Substitutions in an antibody Fv designed against a bacterial DUF4160 protein

The target was a bacterial DUF4160 domain-containing protein, with this sequence: MPELSRFYGIVIKMYFGDHDPPHFHAEYAEDRAVINIETLAVLGGRLPPRALGLVAEWAGSRYPAS

The starting heavy and light chains, each numbered sequentially, were these: VH: QVQLVQSGAEVKKPGSSVKVSCKASGGSLEDNAVSWVRQAPGQGLEWMGWIWPYYGVTNYAQKFQGRVIITADESSNTAYMELNSLKSEDTAVYYCAKDHEKIIKKGGKEERRSDIIWGQGTMVTVSS VL: DIVLTQTPLSLPVSLGDQASISCRSSQSLVTRNGNNYLHWYLQKPGQSPKLLIYKASNRASGVPDRFSGSGSGTDFTLKISRVEAEDLGVYFCSQSLDMNQKTFGAGTKLELK

A model of the two together, with the target as the first chain:
Amino acid sequence: MPELSRFYGIVIKMYFGDHDPPHFHAEYAEDRAVINIETLAVLGGRLPPRALGLVAEWAGSRYPAS
Amino acid sequence: QVQLVQSGAEVKKPGSSVKVSCKASGGSLEDNAVSWVRQAPGQGLEWMGWIWPYYGVTNYAQKFQGRVIITADESSNTAYMELNSLKSEDTAVYYCAKDHEKIIKKGGKEERRSDIIWGQGTMVTVSS
Amino acid sequence: DIVLTQTPLSLPVSLGDQASISCRSSQSLVTRNGNNYLHWYLQKPGQSPKLLIYKASNRASGVPDRFSGSGSGTDFTLKISRVEAEDLGVYFCSQSLDMNQKTFGAGTKLELK
Repeated sequence: MPELSRFYGIVIKMYFGDHDPPHFHAEYAEDRAVINIETLAVLGGRLPPRALGLVAEWAGSRYPAS
Repeated sequence: QVQLVQSGAEVKKPGSSVKVSCKASGGSLEDNAVSWVRQAPGQGLEWMGWIWPYYGVTNYAQKFQGRVIITADESSNTAYMELNSLKSEDTAVYYCAKDHEKIIKKGGKEERRSDIIWGQGTMVTVSS
Repeated sequence: DIVLTQTPLSLPVSLGDQASISCRSSQSLVTRNGNNYLHWYLQKPGQSPKLLIYKASNRASGVPDRFSGSGSGTDFTLKISRVEAEDLGVYFCSQSLDMNQKTFGAGTKLELK
């Protein structure tokens, strides 16, 4: 699955699919999380709080509320 | 072409556990989530949970939290669903399903389409 | 949980009839991107379910034009313009708006009169 972005040791990947709301995977060290793009809710897995905060900041800049 | 082949039917006693396998052929499980869905005889469909096999990340429907364990083994290209503390109401056909990307050519153009591939189902009967 | 209510539960038809099946959701299924995360499946006797319509109105690969989906928010409809023998079986709507608590309607059995 192609890497979408990388910052501060965090890797963001997006998977193709039409049946579920848009989501991405975030990787930090051995931690993994599946995150809803629109709500930023963690759908599964976990990240350390600081890594999750950086992911939320990245997502806010890339997918701003219209 | 991708196929999901599930393990055979099982008869279980109440209180025991069952582990159903779902082997992919013609493609990798790692590309997308694998879901587990069950159907009691004459009843509708009930979603149980999903796994992203590459990451081992799971989520379980609240009804099954604490009783279901979904795993995947990359080396055998197989996903598993284990349901513990079986009761008679767990009698059902258990299905695995996954998203599958298809590339279709129309007039020389490639178009990406999503489909869902289902296993053939595994009957689990729980009786005294 | 998001509850999906299908009507009717049984739909007797003659071959060549138009058929219409309703699915109503206890919550809106539309997101900010304008998509409705409501899907339709057909399960023929003795077979696994198969996807017919995804995101309310999109036909899955290989699904004939006689199947169409419509609706938005909480009210959704599946229509079959001319029922053929291979269309008989049970139709389910499902929602994936809540990815962690996906749910299905009870099903509508399309059967011959």

All structures and effects here came from a prediction model rather than measurement, and real binding may differ.

We began with R to M at heavy position 112, in CDR-H3, which was likely detrimental to binding. The arginine had rested against target F16. The mutant could not be placed reliably on the target, so its contacts offered no explanation, and the starting design remained the template.

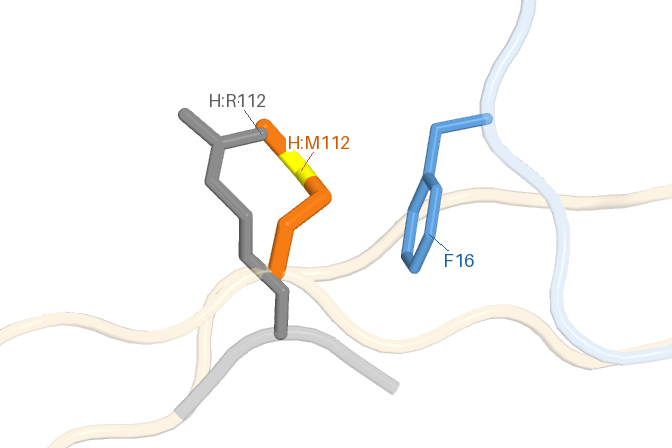
R to M at heavy position 112 beside target F16, with the old side chain gray, the new one orange and target residues blue. In every panel, a dashed line is a polar contact in that particular model; only those that persist from model to model count as bonds in the text.

Given D to E at heavy position 99, also in CDR-H3, the binder was expected to bind no differently. The longer acid kept the hydrogen bond to target H19 and reached its backbone too, but still sat near the like charge of target D20. We kept the aspartate.

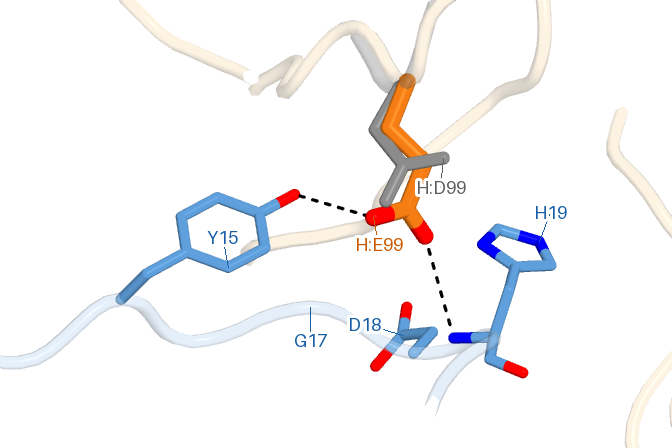
D to E at heavy position 99, with target Y15, G17, D18 and H19.

Checked in silico, S to T at heavy position 114, in the same loop, looked like a wash. Serine had touched target D18 and hydrogen-bonded to H19. Threonine added hydrogen bonds to D18 and contact with target F16 and G17, yet this brought no advantage, and the template stood.

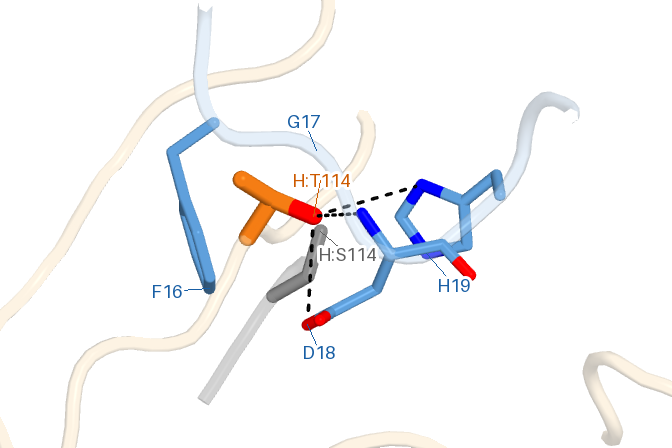
S to T at heavy position 114, with target F16, G17, D18 and H19.

The mutant with Y to D at heavy position 55, in CDR-H2, was predicted to outbind the template, and replaced it. Tyrosine had lain across target H25, E27 and R32, hydrogen-bonding to E27. Aspartate instead hydrogen-bonded to H25 and stayed against R32, whose positive charge may have suited it. Meanwhile heavy Y54 reached target M1, light K55 formed a salt bridge with target D18, and CDR-H3 let go of target F16.

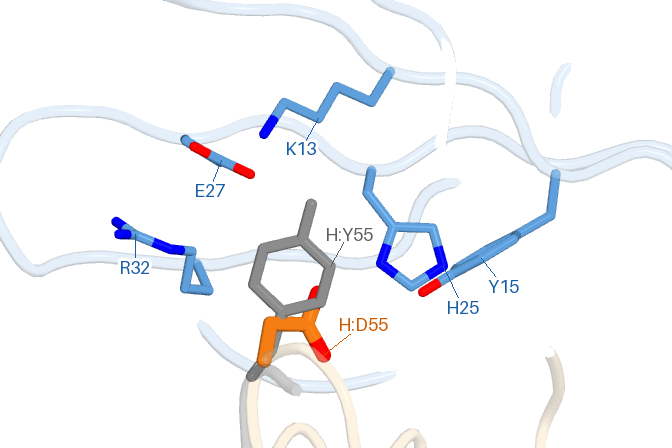
Y to D at heavy position 55, with target H25, E27 and R32 among the residues drawn.

With Y to N at light position 37, in CDR-L1, predicted binding weakened sharply. The ring had covered target H19, D20 and P21, whereas asparagine held no consistent contact, presumably being too small to span that loop. The tyrosine stayed.

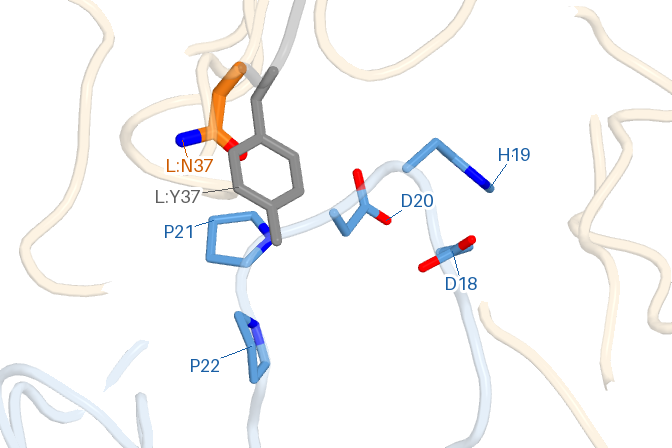
Y to N at light position 37, with target D18 through P22.

The computed effect of S to H at heavy position 114 was neutral. Histidine lay against target D18 and H19 without serine's hydrogen bond to H19. Light Y41 gained a bond to that target histidine while heavy D99 lost one, perhaps an even trade, and we kept the serine.

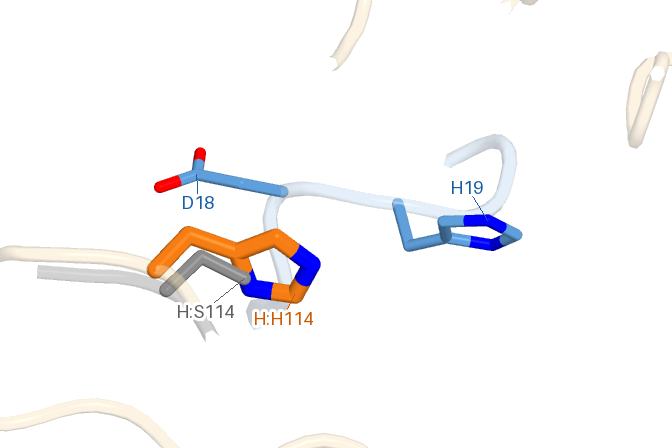
S to H at heavy position 114, with target D18 and H19.

Y to F at light position 54, in the framework, was likely neutral for binding. Both rings sat against target D18 and H19, suggesting that the hydroxyl contributed little. The template was unchanged.

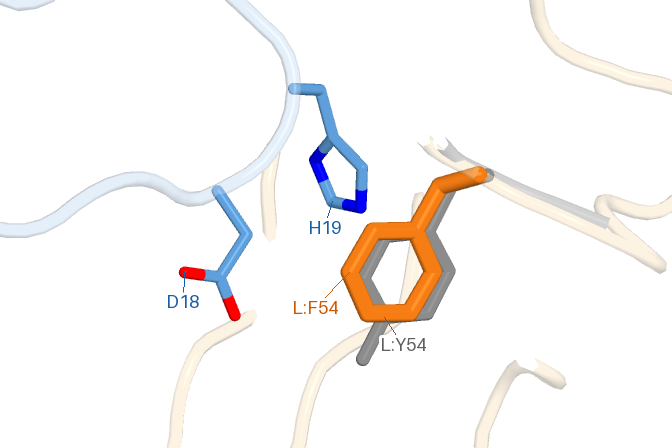
Y to F at light position 54, with target D18 and H19.

Given S to R at heavy position 114, the binder was expected to bind worse, and we dropped the mutant. Arginine touched target G17 and formed a salt bridge with D18, but left H19. Serine, threonine and histidine had all stayed in touch with H19, so that contact may have mattered more than the charge pair.

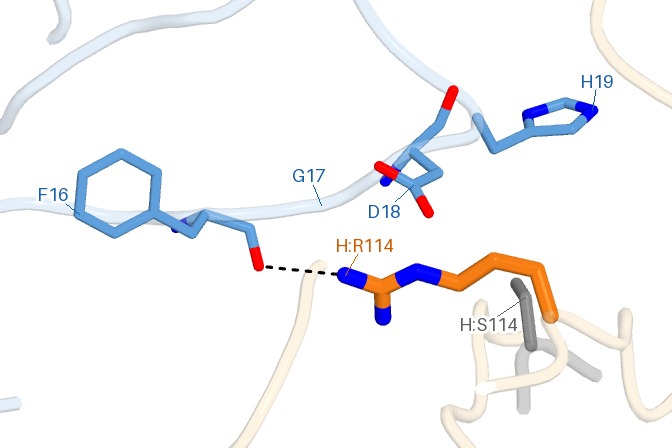
S to R at heavy position 114, with target F16, G17, D18 and H19.

Checked in silico again, now alongside heavy D55, D to E at heavy position 99 looked like an upgrade. Glutamate traded aspartate's hydrogen bond to target H19 for one to the D18 backbone, touched G17 and H19, and no longer sat close to D20. Heavy E101 and R112 also regained target F16. Since this substitution had been neutral earlier, its extra reach apparently helped only in the new background. This mutant became the template.

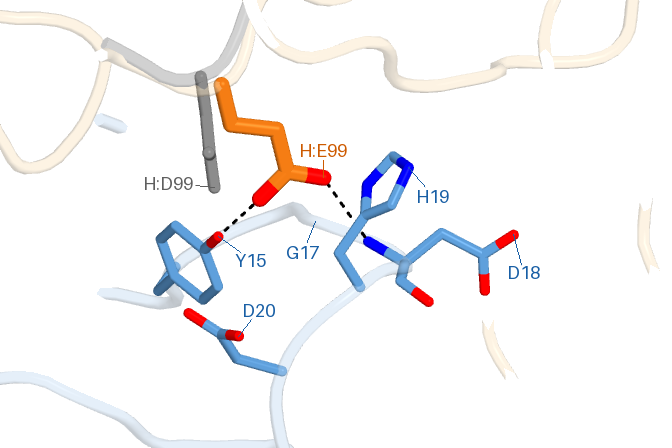
D to E at heavy position 99, with target Y15 and G17 through D20.

The mutant with S to G at light position 96, in CDR-L3, matched the template in predicted binding. Serine had hydrogen-bonded to target D20 and the H19 backbone, while glycine only grazed P21. Those bonds seemed dispensable, but with nothing gained the serine stayed.

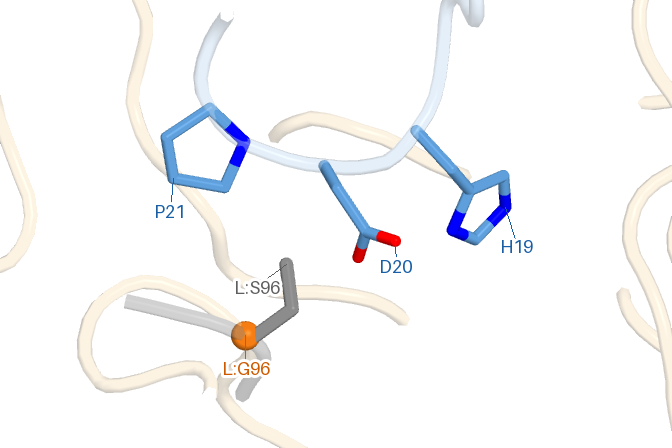
S to G at light position 96, with target H19, D20 and P21.

With W to Y at heavy position 52, in CDR-H2, predicted binding improved. Tryptophan had contacted target M1, Y15, H23 and H25. Tyrosine stayed against Y15 and H25 and hydrogen-bonded to H23, so a smaller ring with a polar tip seemed to suit these histidines. Although neighboring heavy Y54 lost target K13 and E27, we carried the substitution forward.

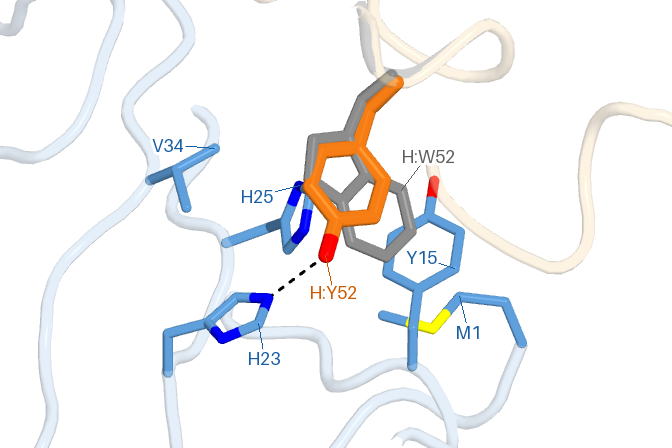
W to Y at heavy position 52, with target M1, Y15, H23, H25 and V34.

The modelled effect of S to T at light position 96 was neutral. Threonine preserved the hydrogen bond to the backbone of target H19 and added close contact with that residue, while some hydrogen bonds elsewhere were lost. We left the template alone.

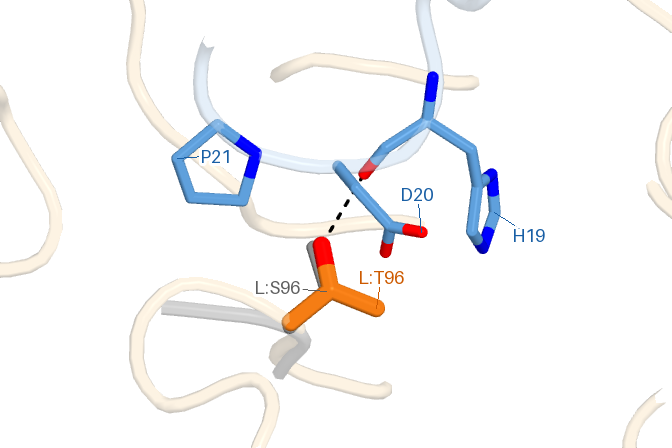
S to T at light position 96, with target H19, D20 and P21.

Y to I at light position 54 was likely neutral for binding, and was not kept. Isoleucine met target D18 and H19 just as tyrosine and phenylalanine had, suggesting that nonpolar bulk sufficed here without a ring.

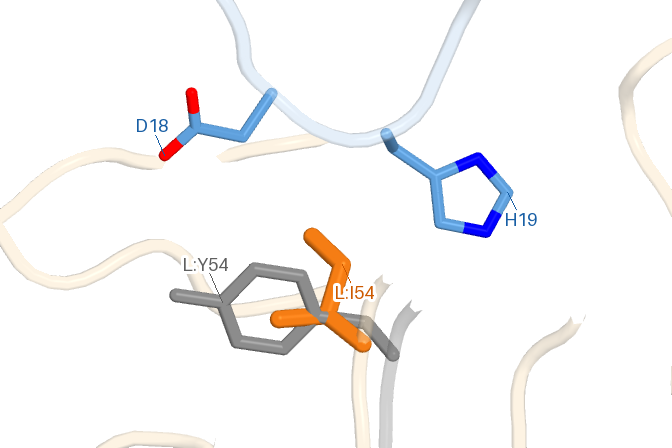
Y to I at light position 54, with target D18 and H19.

Given M to L at light position 99, in CDR-L3, the binder was expected to bind worse. Methionine had reached target D20 and H23. Leucine kept D20 and touched P21 and L43 but lost H23, and light N100 lost its hydrogen bond to the target L43 backbone. The flexible, unbranched methionine may have fitted better, and it stayed.

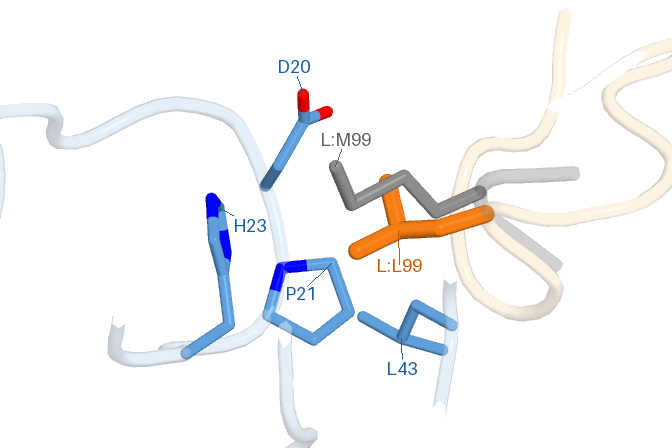
M to L at light position 99, with target D20, P21, H23 and L43.

Checked in silico, Y to E at heavy position 52 looked like a large downgrade. Glutamate still hydrogen-bonded to target H23 and touched H25, but lost Y15, and hydrogen bonds elsewhere to the target's F16, D18 and H19 disappeared. The bond to H23 was apparently not enough without a ring, so we kept the tyrosine.

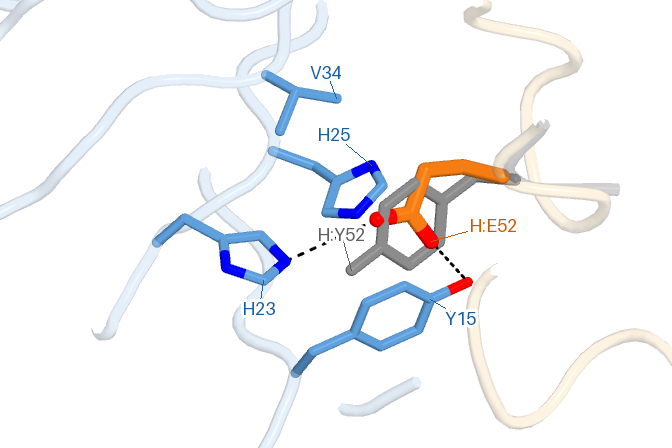
Y to E at heavy position 52, with target Y15, H23, H25 and V34.

The mutant with Y to R at heavy position 52 was predicted to underperform the template by a wide margin, and was dropped. It gave no trustworthy arrangement to compare with tyrosine's hold on target Y15, H23 and H25. With both charges faring far worse than either ring, the site appeared to prefer an uncharged aromatic.

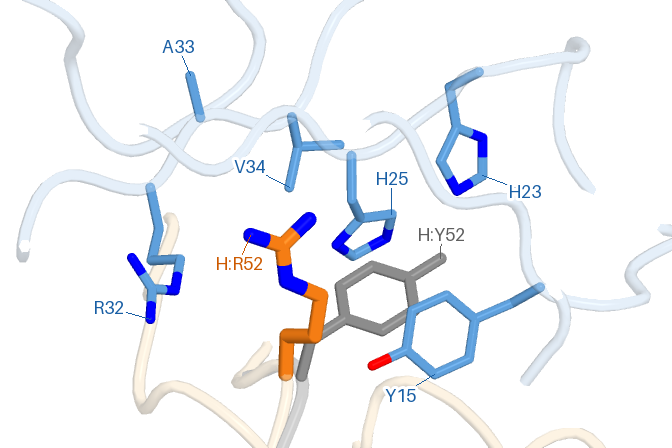
Y to R at heavy position 52, laid onto the earlier design's pose, with target Y15, H23, H25 and R32 through V34.

With Y to N at light position 37, repeated on the current template, predicted binding weakened greatly. Asparagine only brushed target P21, where tyrosine had covered H19 through P21, and light K55 lost its salt bridge to target D18. The ring thus seemed important in both backgrounds, and we retained it.

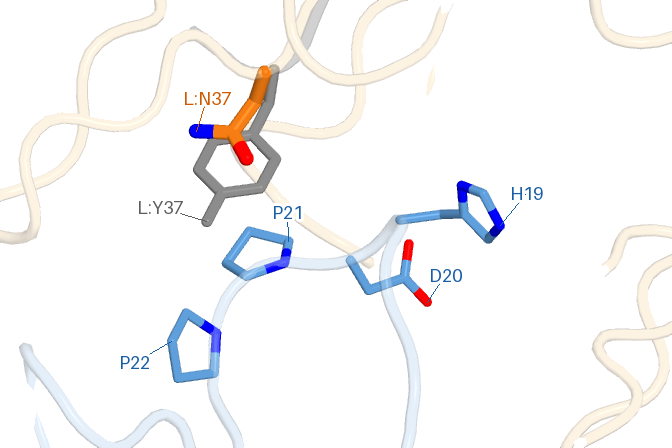
Y to N at light position 37, with target H19 through P22.

The predicted effect of K to Y at light position 102, in CDR-L3, was positive, and we adopted it. Lysine had formed a salt bridge with target D20, whereas tyrosine both hydrogen-bonded to it and lay against it, perhaps a snugger fit. Changes elsewhere may have contributed, as heavy D31 and Y52 reached target M1 and heavy Y52 exchanged target Y15 for V34.

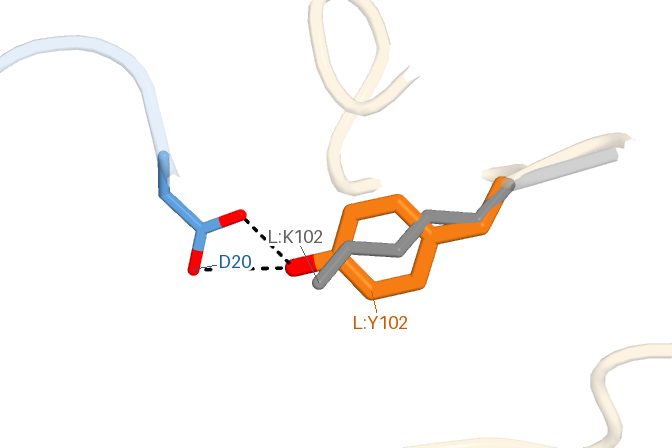
K to Y at light position 102, with target D20.

That mutant was the best overall, with a confidently modelled interface and far better predicted binding than the start. It carried heavy Y52, D55 and E99 together with light Y102.

Its sequence was this: VH: QVQLVQSGAEVKKPGSSVKVSCKASGGSLEDNAVSWVRQAPGQGLEWMGWIYPYDGVTNYAQKFQGRVIITADESSNTAYMELNSLKSEDTAVYYCAKEHEKIIKKGGKEERRSDIIWGQGTMVTVSS VL: DIVLTQTPLSLPVSLGDQASISCRSSQSLVTRNGNNYLHWYLQKPGQSPKLLIYKASNRASGVPDRFSGSGSGTDFTLKISRVEAEDLGVYFCSQSLDMNQYTFGAGTKLELK

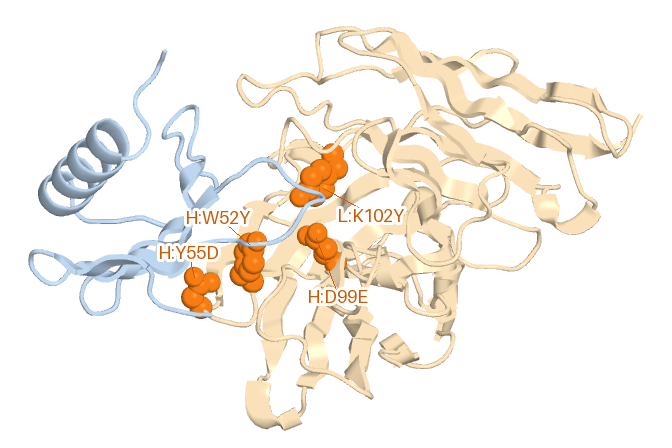
The whole final complex, with the target pale blue, the binder pale orange and side chains that differ from the start as orange spheres.

So what did this target want? The predictions favored a close hold on two areas. Around the target loop from G17 to P21, they favored tyrosine rings at light positions 37 and 102, methionine at light 99 reaching toward target H23, and glutamate at heavy 99 once heavy D55 was present. On the target strands bearing H23, H25 and R32, they favored an uncharged aromatic at heavy 52, preferably tyrosine, and a short acid at heavy 55. Heavy W50, V57 and N59 also met the target around V34 and L43, but went untested.

There was latitude at light 54 for bulky, largely nonpolar residues, at light 96 for small ones, and at heavy 114 for serine, threonine or histidine. The predictions argued against either charge at heavy 52, asparagine at light 37, leucine at light 99, arginine at heavy 114 and, in the starting design, methionine at heavy 112. On the target's acidic loop, a salt bridge alone did not guarantee better predicted binding, and side chains that lay closely along the loop seemed the better choice.